Side-chain swaps in a minibinder designed against ribosome-binding factor A

Target, ribosome-binding factor A from the Parcubacteria group: MSNRVVPQDGIPLRGKKVNSLLEREISKIILRDLAFSPEILVTLTRVEATSNLIEAKVYISVYPEKKSDEVIKNLNREVHDIQKKINKLLRMRPVPRIRFVKDEIISHAGKIEQLLSQLKKDEK

Starting binder, 91 residues: SDEEKKKKFNELLKGFKEELRKLKPDELVKYLEEEYDKDMKEFGEDDIEKAVMFVGLTAYDVYRMTYIFSKGKVPKKLKKLMKEIMDIILQ

Computed backbone of the complex, before any changes:
Amino acid sequence: MSNRVVPQDGIPLRGKKVNSLLEREISKIILRDLAFSPEILVTLTRVEATSNLIEAKVYISVYPEKKSDEVIKNLNREVHDIQKKINKLLRMRPVPRIRFVKDEIISHAGKIEQLLSQLKKDEK
Amino acid sequence: SDEEKKKKFNELLKGFKEELRKLKPDELVKYLEEEYDKDMKEFGEDDIEKAVMFVGLTAYDVYRMTYIFSKGKVPKKLKKLMKEIMDIILQ
Repeated sequence: MSNRVVPQDGIPLRGKKVNSLLEREISKIILRDLAFSPEILVTLTRVEATSNLIEAKVYISVYPEKKSDEVIKNLNREVHDIQKKINKLLRMRPVPRIRFVKDEIISHAGKIEQLLSQLKKDEK
Repeated sequence: SDEEKKKKFNELLKGFKEELRKLKPDELVKYLEEEYDKDMKEFGEDDIEKAVMFVGLTAYDVYRMTYIFSKGKVPKKLKKLMKEIMDIILQ
């Protein structure tokens, strides 16, 4: 999990609180409410709200990598419903408008692939 | 209540790791323990709920890796522990 949270140094305290709150609540929504194929691993790695809190990028890591674009597209198709749940949970103003983006620079998907490769070798 | 939540989570996680050791003991358990240490060091003092959430997400990743490896034939006890862990982190 720590590899999913990029350092937030240089971000104002209010932005750090918003990032942390969004990371927690969106992770719950993804786990609870969204269905993905059993073979697709979808992980929220970090949230970056803008300093004025108008927008927030929600970074998503996907295994296998070839499914990333499809998963991101599907998440953004659901984004209005996810946004409504967040708006009800957050009493702050402004409530950042979220959008899902592919996390291309993290090692999380590579670690998953390494572990799965080891499991297949040990099967026999 | 946060401490009670963490205590219950750690008890479930202990059982979850024990079941993993029966299947592929070193690689999956080691990965989960490494991520536990990182998340508790990063968030455990300031935001215990976030630390528990992130470790729970890692446990879910490990569970799904087991699902993929076993072609969907996950042991019933591991599935039950995963459900109980999810119940805690989704509160």

The site spanned three parts of the target: a helix carrying E23, R24, K28 and R32 alongside the nonpolar L31; a loop and strand around P38 and L41; and a C-terminal helix presenting H108, I112, L115, L116 and L119. The binder faced them with helices 2, 3 and 4. All structures and binding outcomes here were predicted, with no affinity measurements behind them. Each variant was made from, and compared with, the current lead, initially the starting binder.

Round 1. Y31N in helix 2 was combined with L57I in helix 3. Y31 had rested against target K111 and L115, while L57 only grazed target S27 and L31. Computed binding went down. No reliable pose emerged, possibly because the small, polar asparagine could not cover the surface that the aromatic ring had.

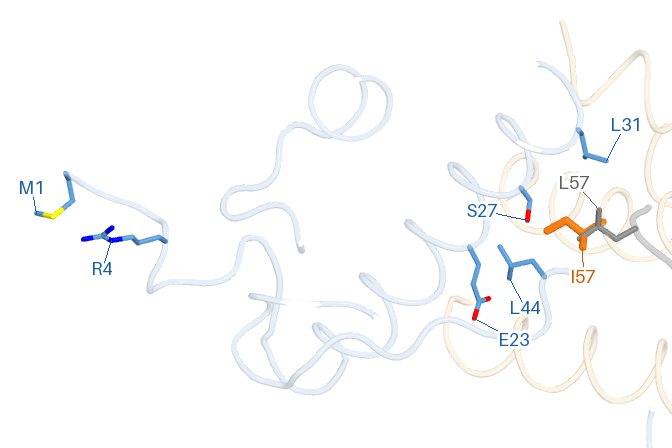
L57I near target E23, S27 and L31, with the old side chain in gray, the new one in orange and target residues in blue. The close-ups each come from a single predicted structure, whose polar contacts are dashed; the text follows the consensus of the predictions, so the two can differ.

Round 2. E35R and K38M changed two helix 2 residues that had no lasting contact with the target. The pair was predicted to be harmful. The complex could not be modelled with confidence, and the known contacts did not explain why.

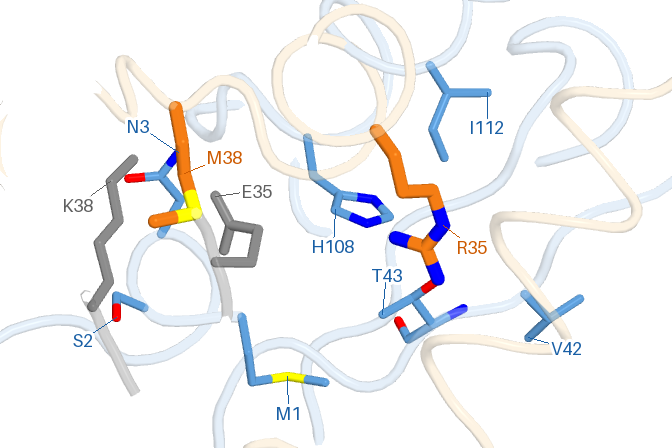
E35R and K38M laid onto the earlier pose, with target T43, H108 and I112.

Round 3. D39N in helix 2 accompanied R64L in helix 3. D39 had no regular partner, but R64 had hydrogen-bonded to the backbone of target S37 and P38 and lain against P38 and L41. The swaps were predicted to be damaging, and the binder's placement became uncertain. A leucine side chain cannot donate hydrogen bonds, so the hold on the target loop was probably lost.

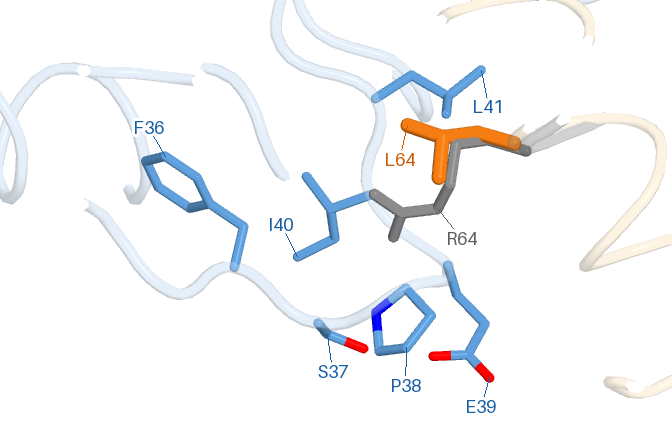
R64L beside target S37, P38, I40 and L41.

Round 4. M65Y alone replaced a helix 3 methionine nestled among target I112, L115 and L116. Computed binding went down, leaving no dependable pose. A flexible methionine can adapt to such a nonpolar patch, whereas the rigid ring and hydroxyl of tyrosine probably fitted poorly.

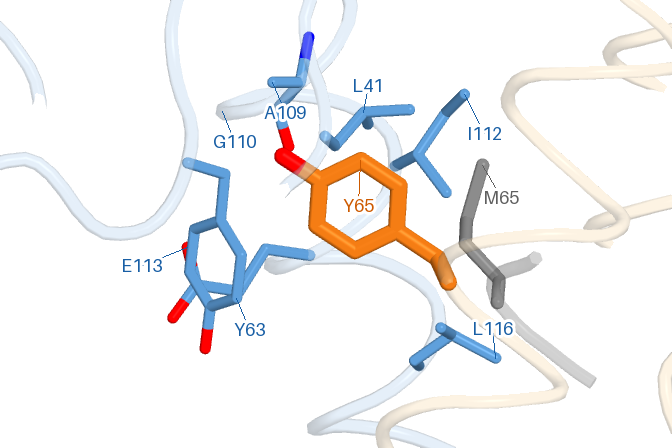
M65Y among target L41, Y63, I112 and L116.

Round 5. E27F in helix 2 was paired with L90Q in helix 4. E27 had sat near the like charge of target D122; L90 had touched target K28, L31 and R32, its backbone hydrogen-bonding to R32. The combination was predicted to be harmful and gave no clear binding arrangement. Losing leucine's nonpolar packing may have outweighed any relief of repulsion, though the bulky phenylalanine could also have contributed.

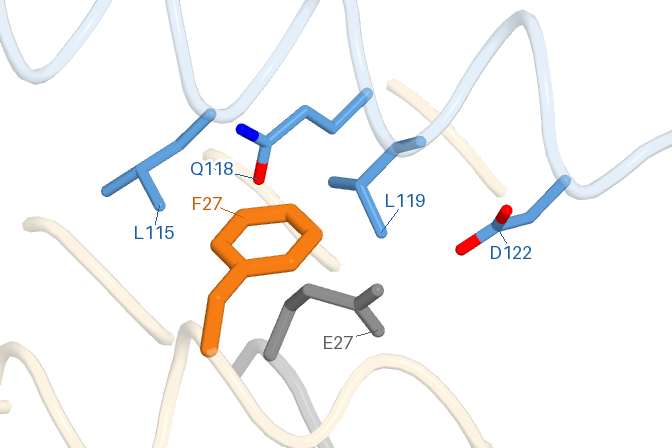
E27F near target L115, L119 and D122.

Round 6. K38I altered a residue with no persistent target contact, and L90H replaced the leucine lying against target K28, L31 and R32. Computed binding went down, and the model did not settle on a pose. This fitted a preference for a nonpolar residue at binder position 90, although neither replacement there was tested alone.

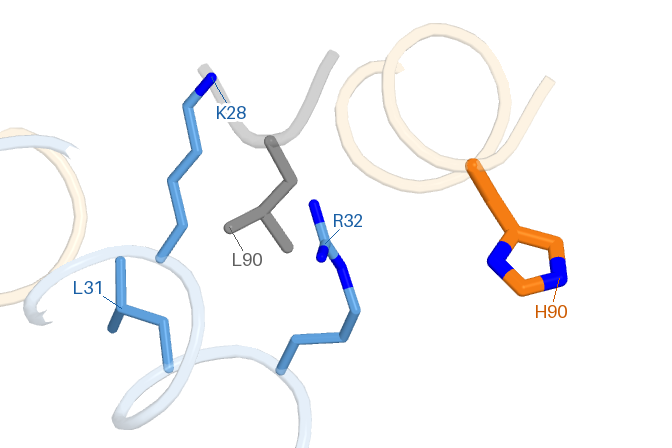
L90H laid onto the earlier pose, with target K28, L31 and R32.

Round 7. K50Y and R64I replaced two basic residues in helix 3. K50 had formed a hydrogen bond with target S20 and a salt bridge with target E23, while R64 had held the target loop's backbone. Together they were predicted to be damaging. No trustworthy pose resulted, plausibly because two separate polar anchors had been removed at once.

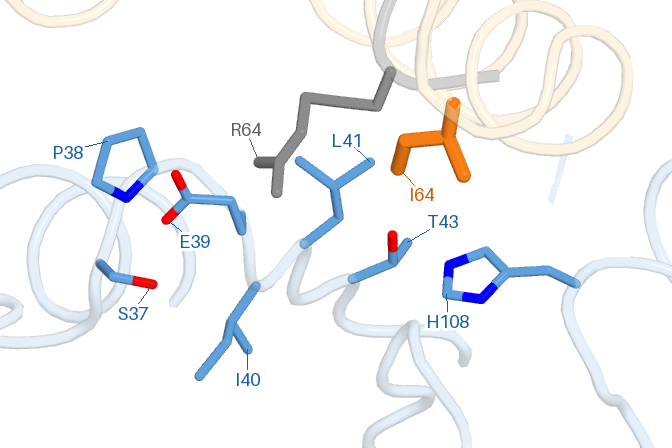
R64I beside target S37, P38, I40 and L41.

Round 8. R64Q and M65Y changed neighbors that had contacted the target loop and the target's C-terminal helix, respectively. Computed binding went down, with the docking left unresolved. Glutamine can donate hydrogen bonds but lacks arginine's reach and charge; its effect was unclear, however, since M65Y alone had already been predicted to be harmful.

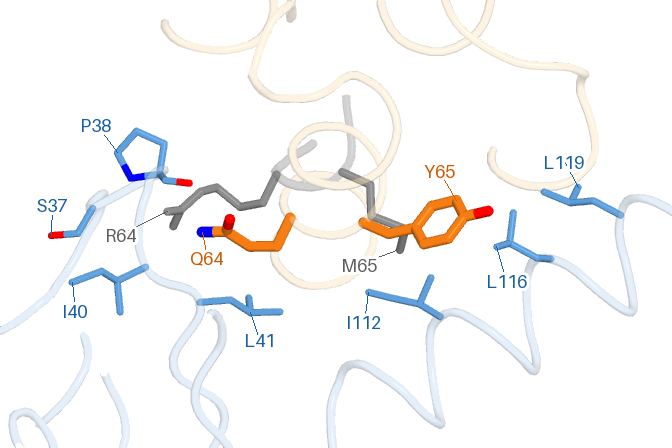
R64Q and M65Y with target P38, L41, I112 and L116.

Round 9. L28D replaced a helix 2 leucine that had leaned on target L119. This single swap was predicted to be harmful. It yielded no reliable complex, probably because a short, charged side chain is costly to bury against leucine. Aspartate also tends to weaken helices.

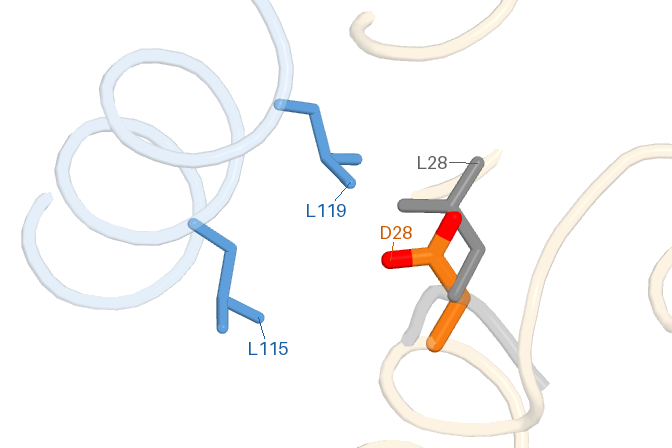
L28D facing target L115 and L119.

Round 10. E27V removed the acid near target D122, and F69N replaced a helix 3 ring that had touched target L119. Computed binding went up, and the variant became the current lead. The binder shifted, placing V27 against target L115 and N69 against target L116. Binder L28 moved from target L119 to L116, and binder Y31 and E35 gained contacts with target I112 and H108, respectively. The salt bridge from E49 to target K28 and the hydrogen bond from D61 to target H108 were lost. Trading charge repulsion for nonpolar packing was a plausible cause of the gain, but neither swap was isolated.

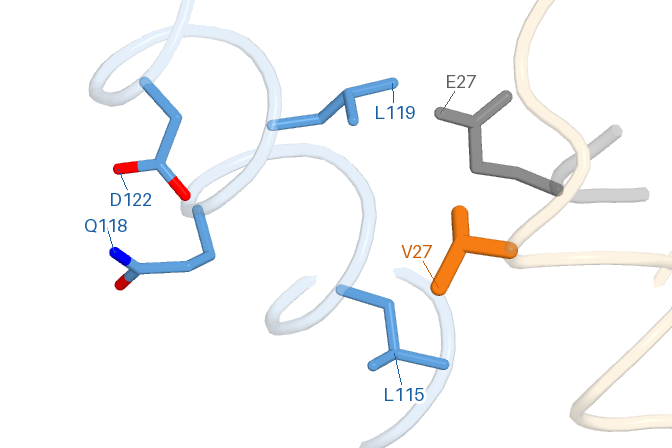
E27V near target L115, L119 and D122.

Round 11. Y31F came with D61V in helix 3. In the current lead, Y31 had hydrogen-bonded to target H108 and covered target K111, I112 and L115, while D61 also touched H108. The pair was predicted to be severely damaging, and no pose could be assigned confidently. Removing two polar groups around the same histidine may have left it poorly matched.

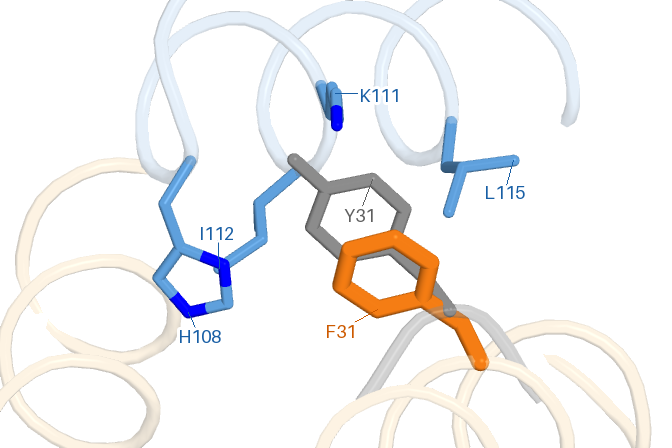
Y31F with target H108, K111, I112 and L115.

Round 12. K50E reversed the charge of a lysine paired with target E23, and N69F replaced the asparagine resting on target L116. The swaps were predicted to be tolerated, with computed binding about level, and were not kept. In a shifted pose, E50 paired with target R24 and F69 met target L119 and E123. Binder E49 regained its salt bridge to target K28, but binder Y31 lost its hydrogen bond to target H108 and its contact with I112. The adjacent target E23 and R24 apparently offered a partner for either charge, and gains and losses may have cancelled.

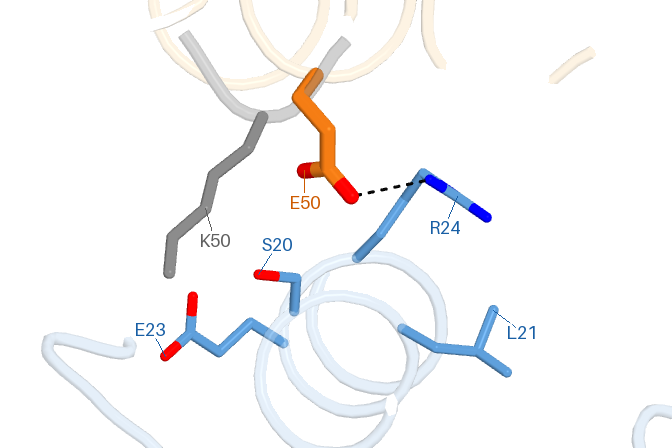
K50E near target S20, E23 and R24.

Round 13. M65G and I68K both fell in helix 3. M65 had been surrounded by target Y63, A109, I112 and E113, whereas I68 only brushed target E39 and L41. Computed binding went down sharply, and the binder had no well-defined placement. Glycine probably left a gap in the interface and loosened the helix, although the lysine's share was unknown.

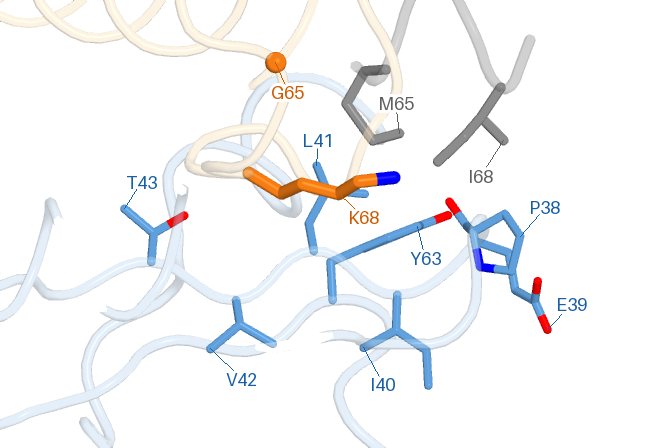
M65G and I68K laid onto the earlier pose, with target E39, L41 and Y63.

Round 14. P25Y changed a proline, in the loop before helix 2, that had touched target L119. The swap was predicted to be advantageous and joined E27V and F69N in the current lead. Y25 reached both target L116 and L119. Binder L28 gained contact with target L115, and binder Y60 and D61 with target L41, while binder T58 lost its hydrogen bond and packing with target H108. The larger ring probably helped by covering more of the target helix's nonpolar face.

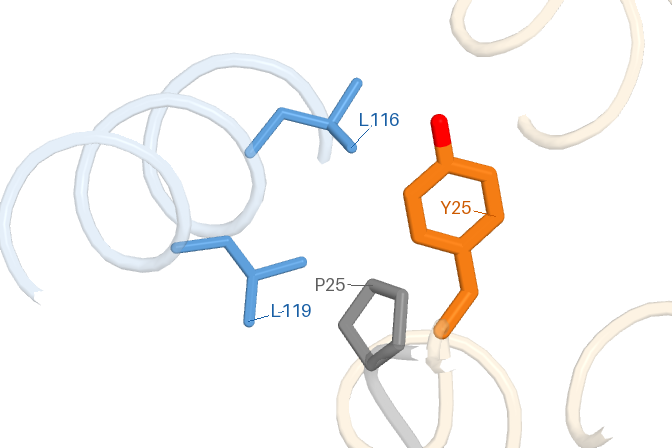
P25Y beside target L116 and L119.

Round 15. V62F enlarged a helix 3 valine seated against target I112, and Q91M replaced the terminal residue, whose backbone had hydrogen-bonded to target K28. The result was predicted to be very harmful. F62 kept no stable target contact, M91 scarcely reached K28, and binder N69 came away from target L116. The ring may have been too large for the valine's space, though the weakened terminal contact could also have mattered.

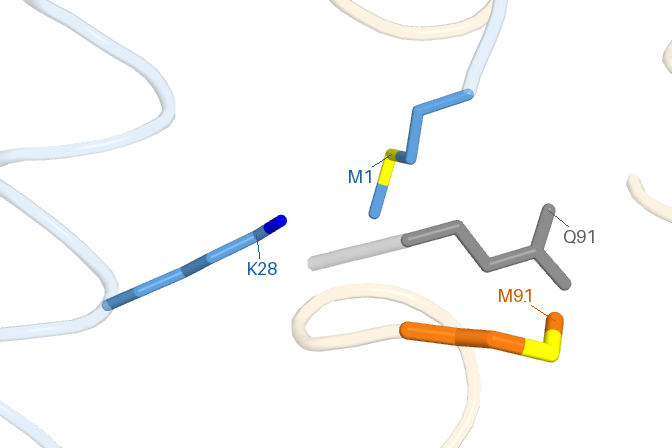
Q91M with target M1 and K28.

Round 16. Y31F removed the hydroxyl bonded to target H108, and M53D replaced a helix 3 methionine lying along target E23 and R24. Computed binding went down steeply. F31 retained the ring's packing, binder E35 gained a hydrogen bond to target H108, and D53 formed salt bridges with target R24 and K28, but binder K50 lost its bridge to target E23. With the ring still in place, M53D was the likelier cause: the new charge pairs apparently did not repay the lost packing and the broken bridge.

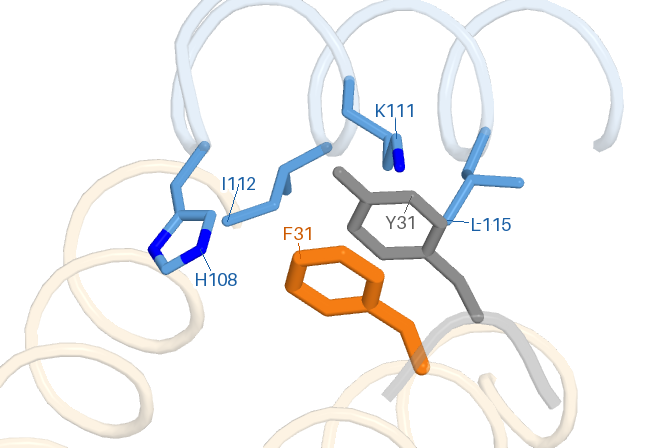
Y31F beside target H108, K111, I112 and L115.

Round 17. T58S and I68H altered two helix 3 residues. T58 had lightly touched target H108 and I112, and I68 had sat against target E39 and Y63. These swaps were predicted to be strongly damaging and produced no convincing pose. Both reduced nonpolar surface, and the firmer contacts of I68 suggested, without proving, that its replacement mattered more.

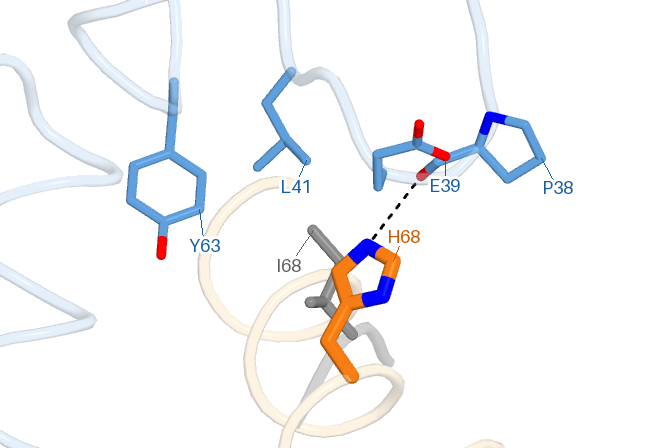
I68H near target P38, E39, L41 and Y63.

Round 18. Y31F was combined with N69F. Y31 had hydrogen-bonded to target H108 while covering K111, I112 and L115; N69 had touched target L116 and hydrogen-bonded to target K120. The pair was predicted to be helpful and was carried into the current lead. F31 lay against all four of the tyrosine's partners, and F69 spread across target L116, S117 and K120. Binder E35 and T58 both gained hydrogen bonds to target H108. Broader packing, with the histidine supplied by other polar partners, probably explained the gain, though neither swap could be credited alone. The result also pointed toward D61V and M53D as the liabilities in rounds 11 and 16.

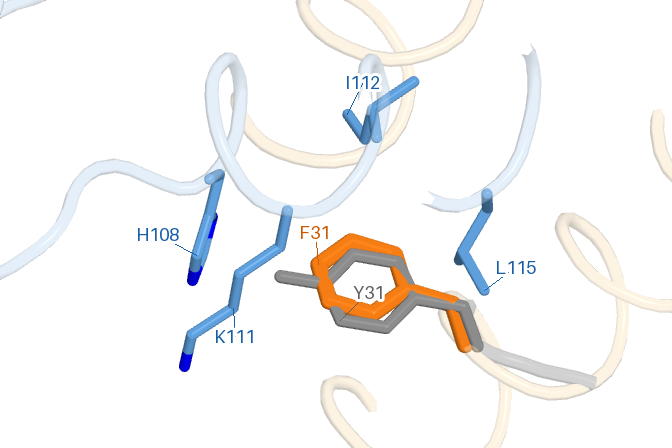
Y31F among target H108, K111, I112 and L115.

Round 19. R64M replaced the arginine that had bonded to the backbone of target P38 and I40 and rested on L41, while I68V shortened the residue touching target E39 and Y63. Computed binding went down by a wide margin, and the pose became unreliable. Loss of the hydrogen bonds was a likely reason. Every variant lacking R64 had fared worse, although each carried a second swap.

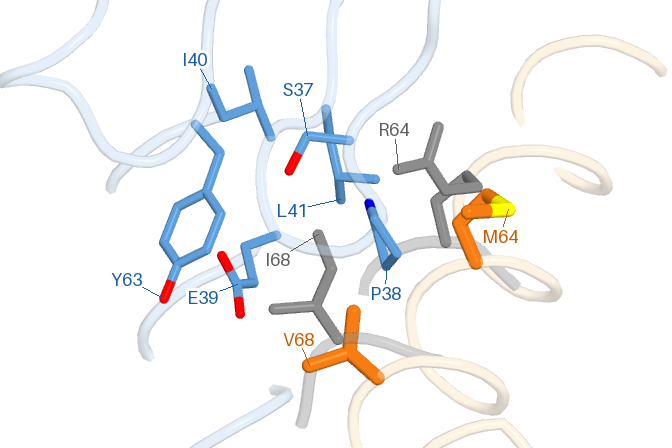
R64M and I68V with target P38, E39, I40, L41 and Y63.

The best design overall came from round 18. It differed from the start by P25Y, E27V and Y31F, position 69 having returned to phenylalanine. Its computed binding was far better than that of the start, and its interface was modelled with confidence.

Final binder: SDEEKKKKFNELLKGFKEELRKLKYDVLVKFLEEEYDKDMKEFGEDDIEKAVMFVGLTAYDVYRMTYIFSKGKVPKKLKKLMKEIMDIILQ

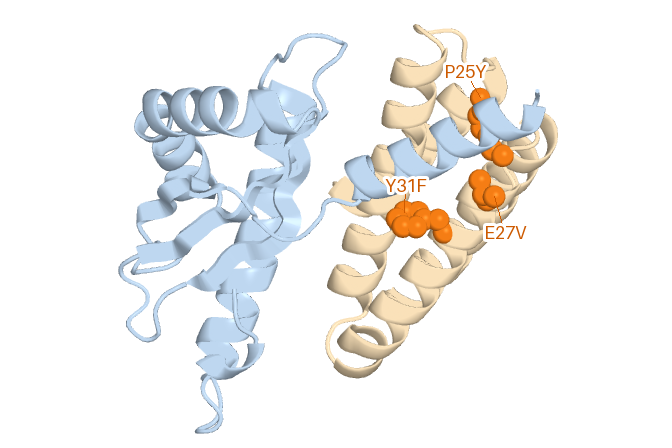
The final complex, with the target in pale blue, the binder in pale orange and side chains that differ from the start as orange spheres.

The predictions favored broad nonpolar coverage of the target's C-terminal helix, especially I112, L115, L116 and L119. The binder supplied this with aromatic rings at 25, 31 and 69, aliphatic residues at 27 and 28, a compact valine at 62 and a flexible methionine at 65; position 69 also accommodated asparagine. Single swaps gave the firmest evidence, favoring tyrosine over proline at 25 and arguing against aspartate at 28 and tyrosine at 65.

Elsewhere, on the weaker evidence of paired swaps, the predictions favored arginine at binder position 64 for the target loop's backbone, isoleucine at 68 against target Y63, and polar residues at 35, 58 and 61 around target H108 and T43. Along the target's charged helix, they favored methionine at 53 and leucine at 90, while position 50 found a partner with either charge. They disfavored a bulky ring at 62, glycine at 65, and exchanging the packing at 31, 53, 68 or 90 for polar or charged side chains, even where new salt bridges formed.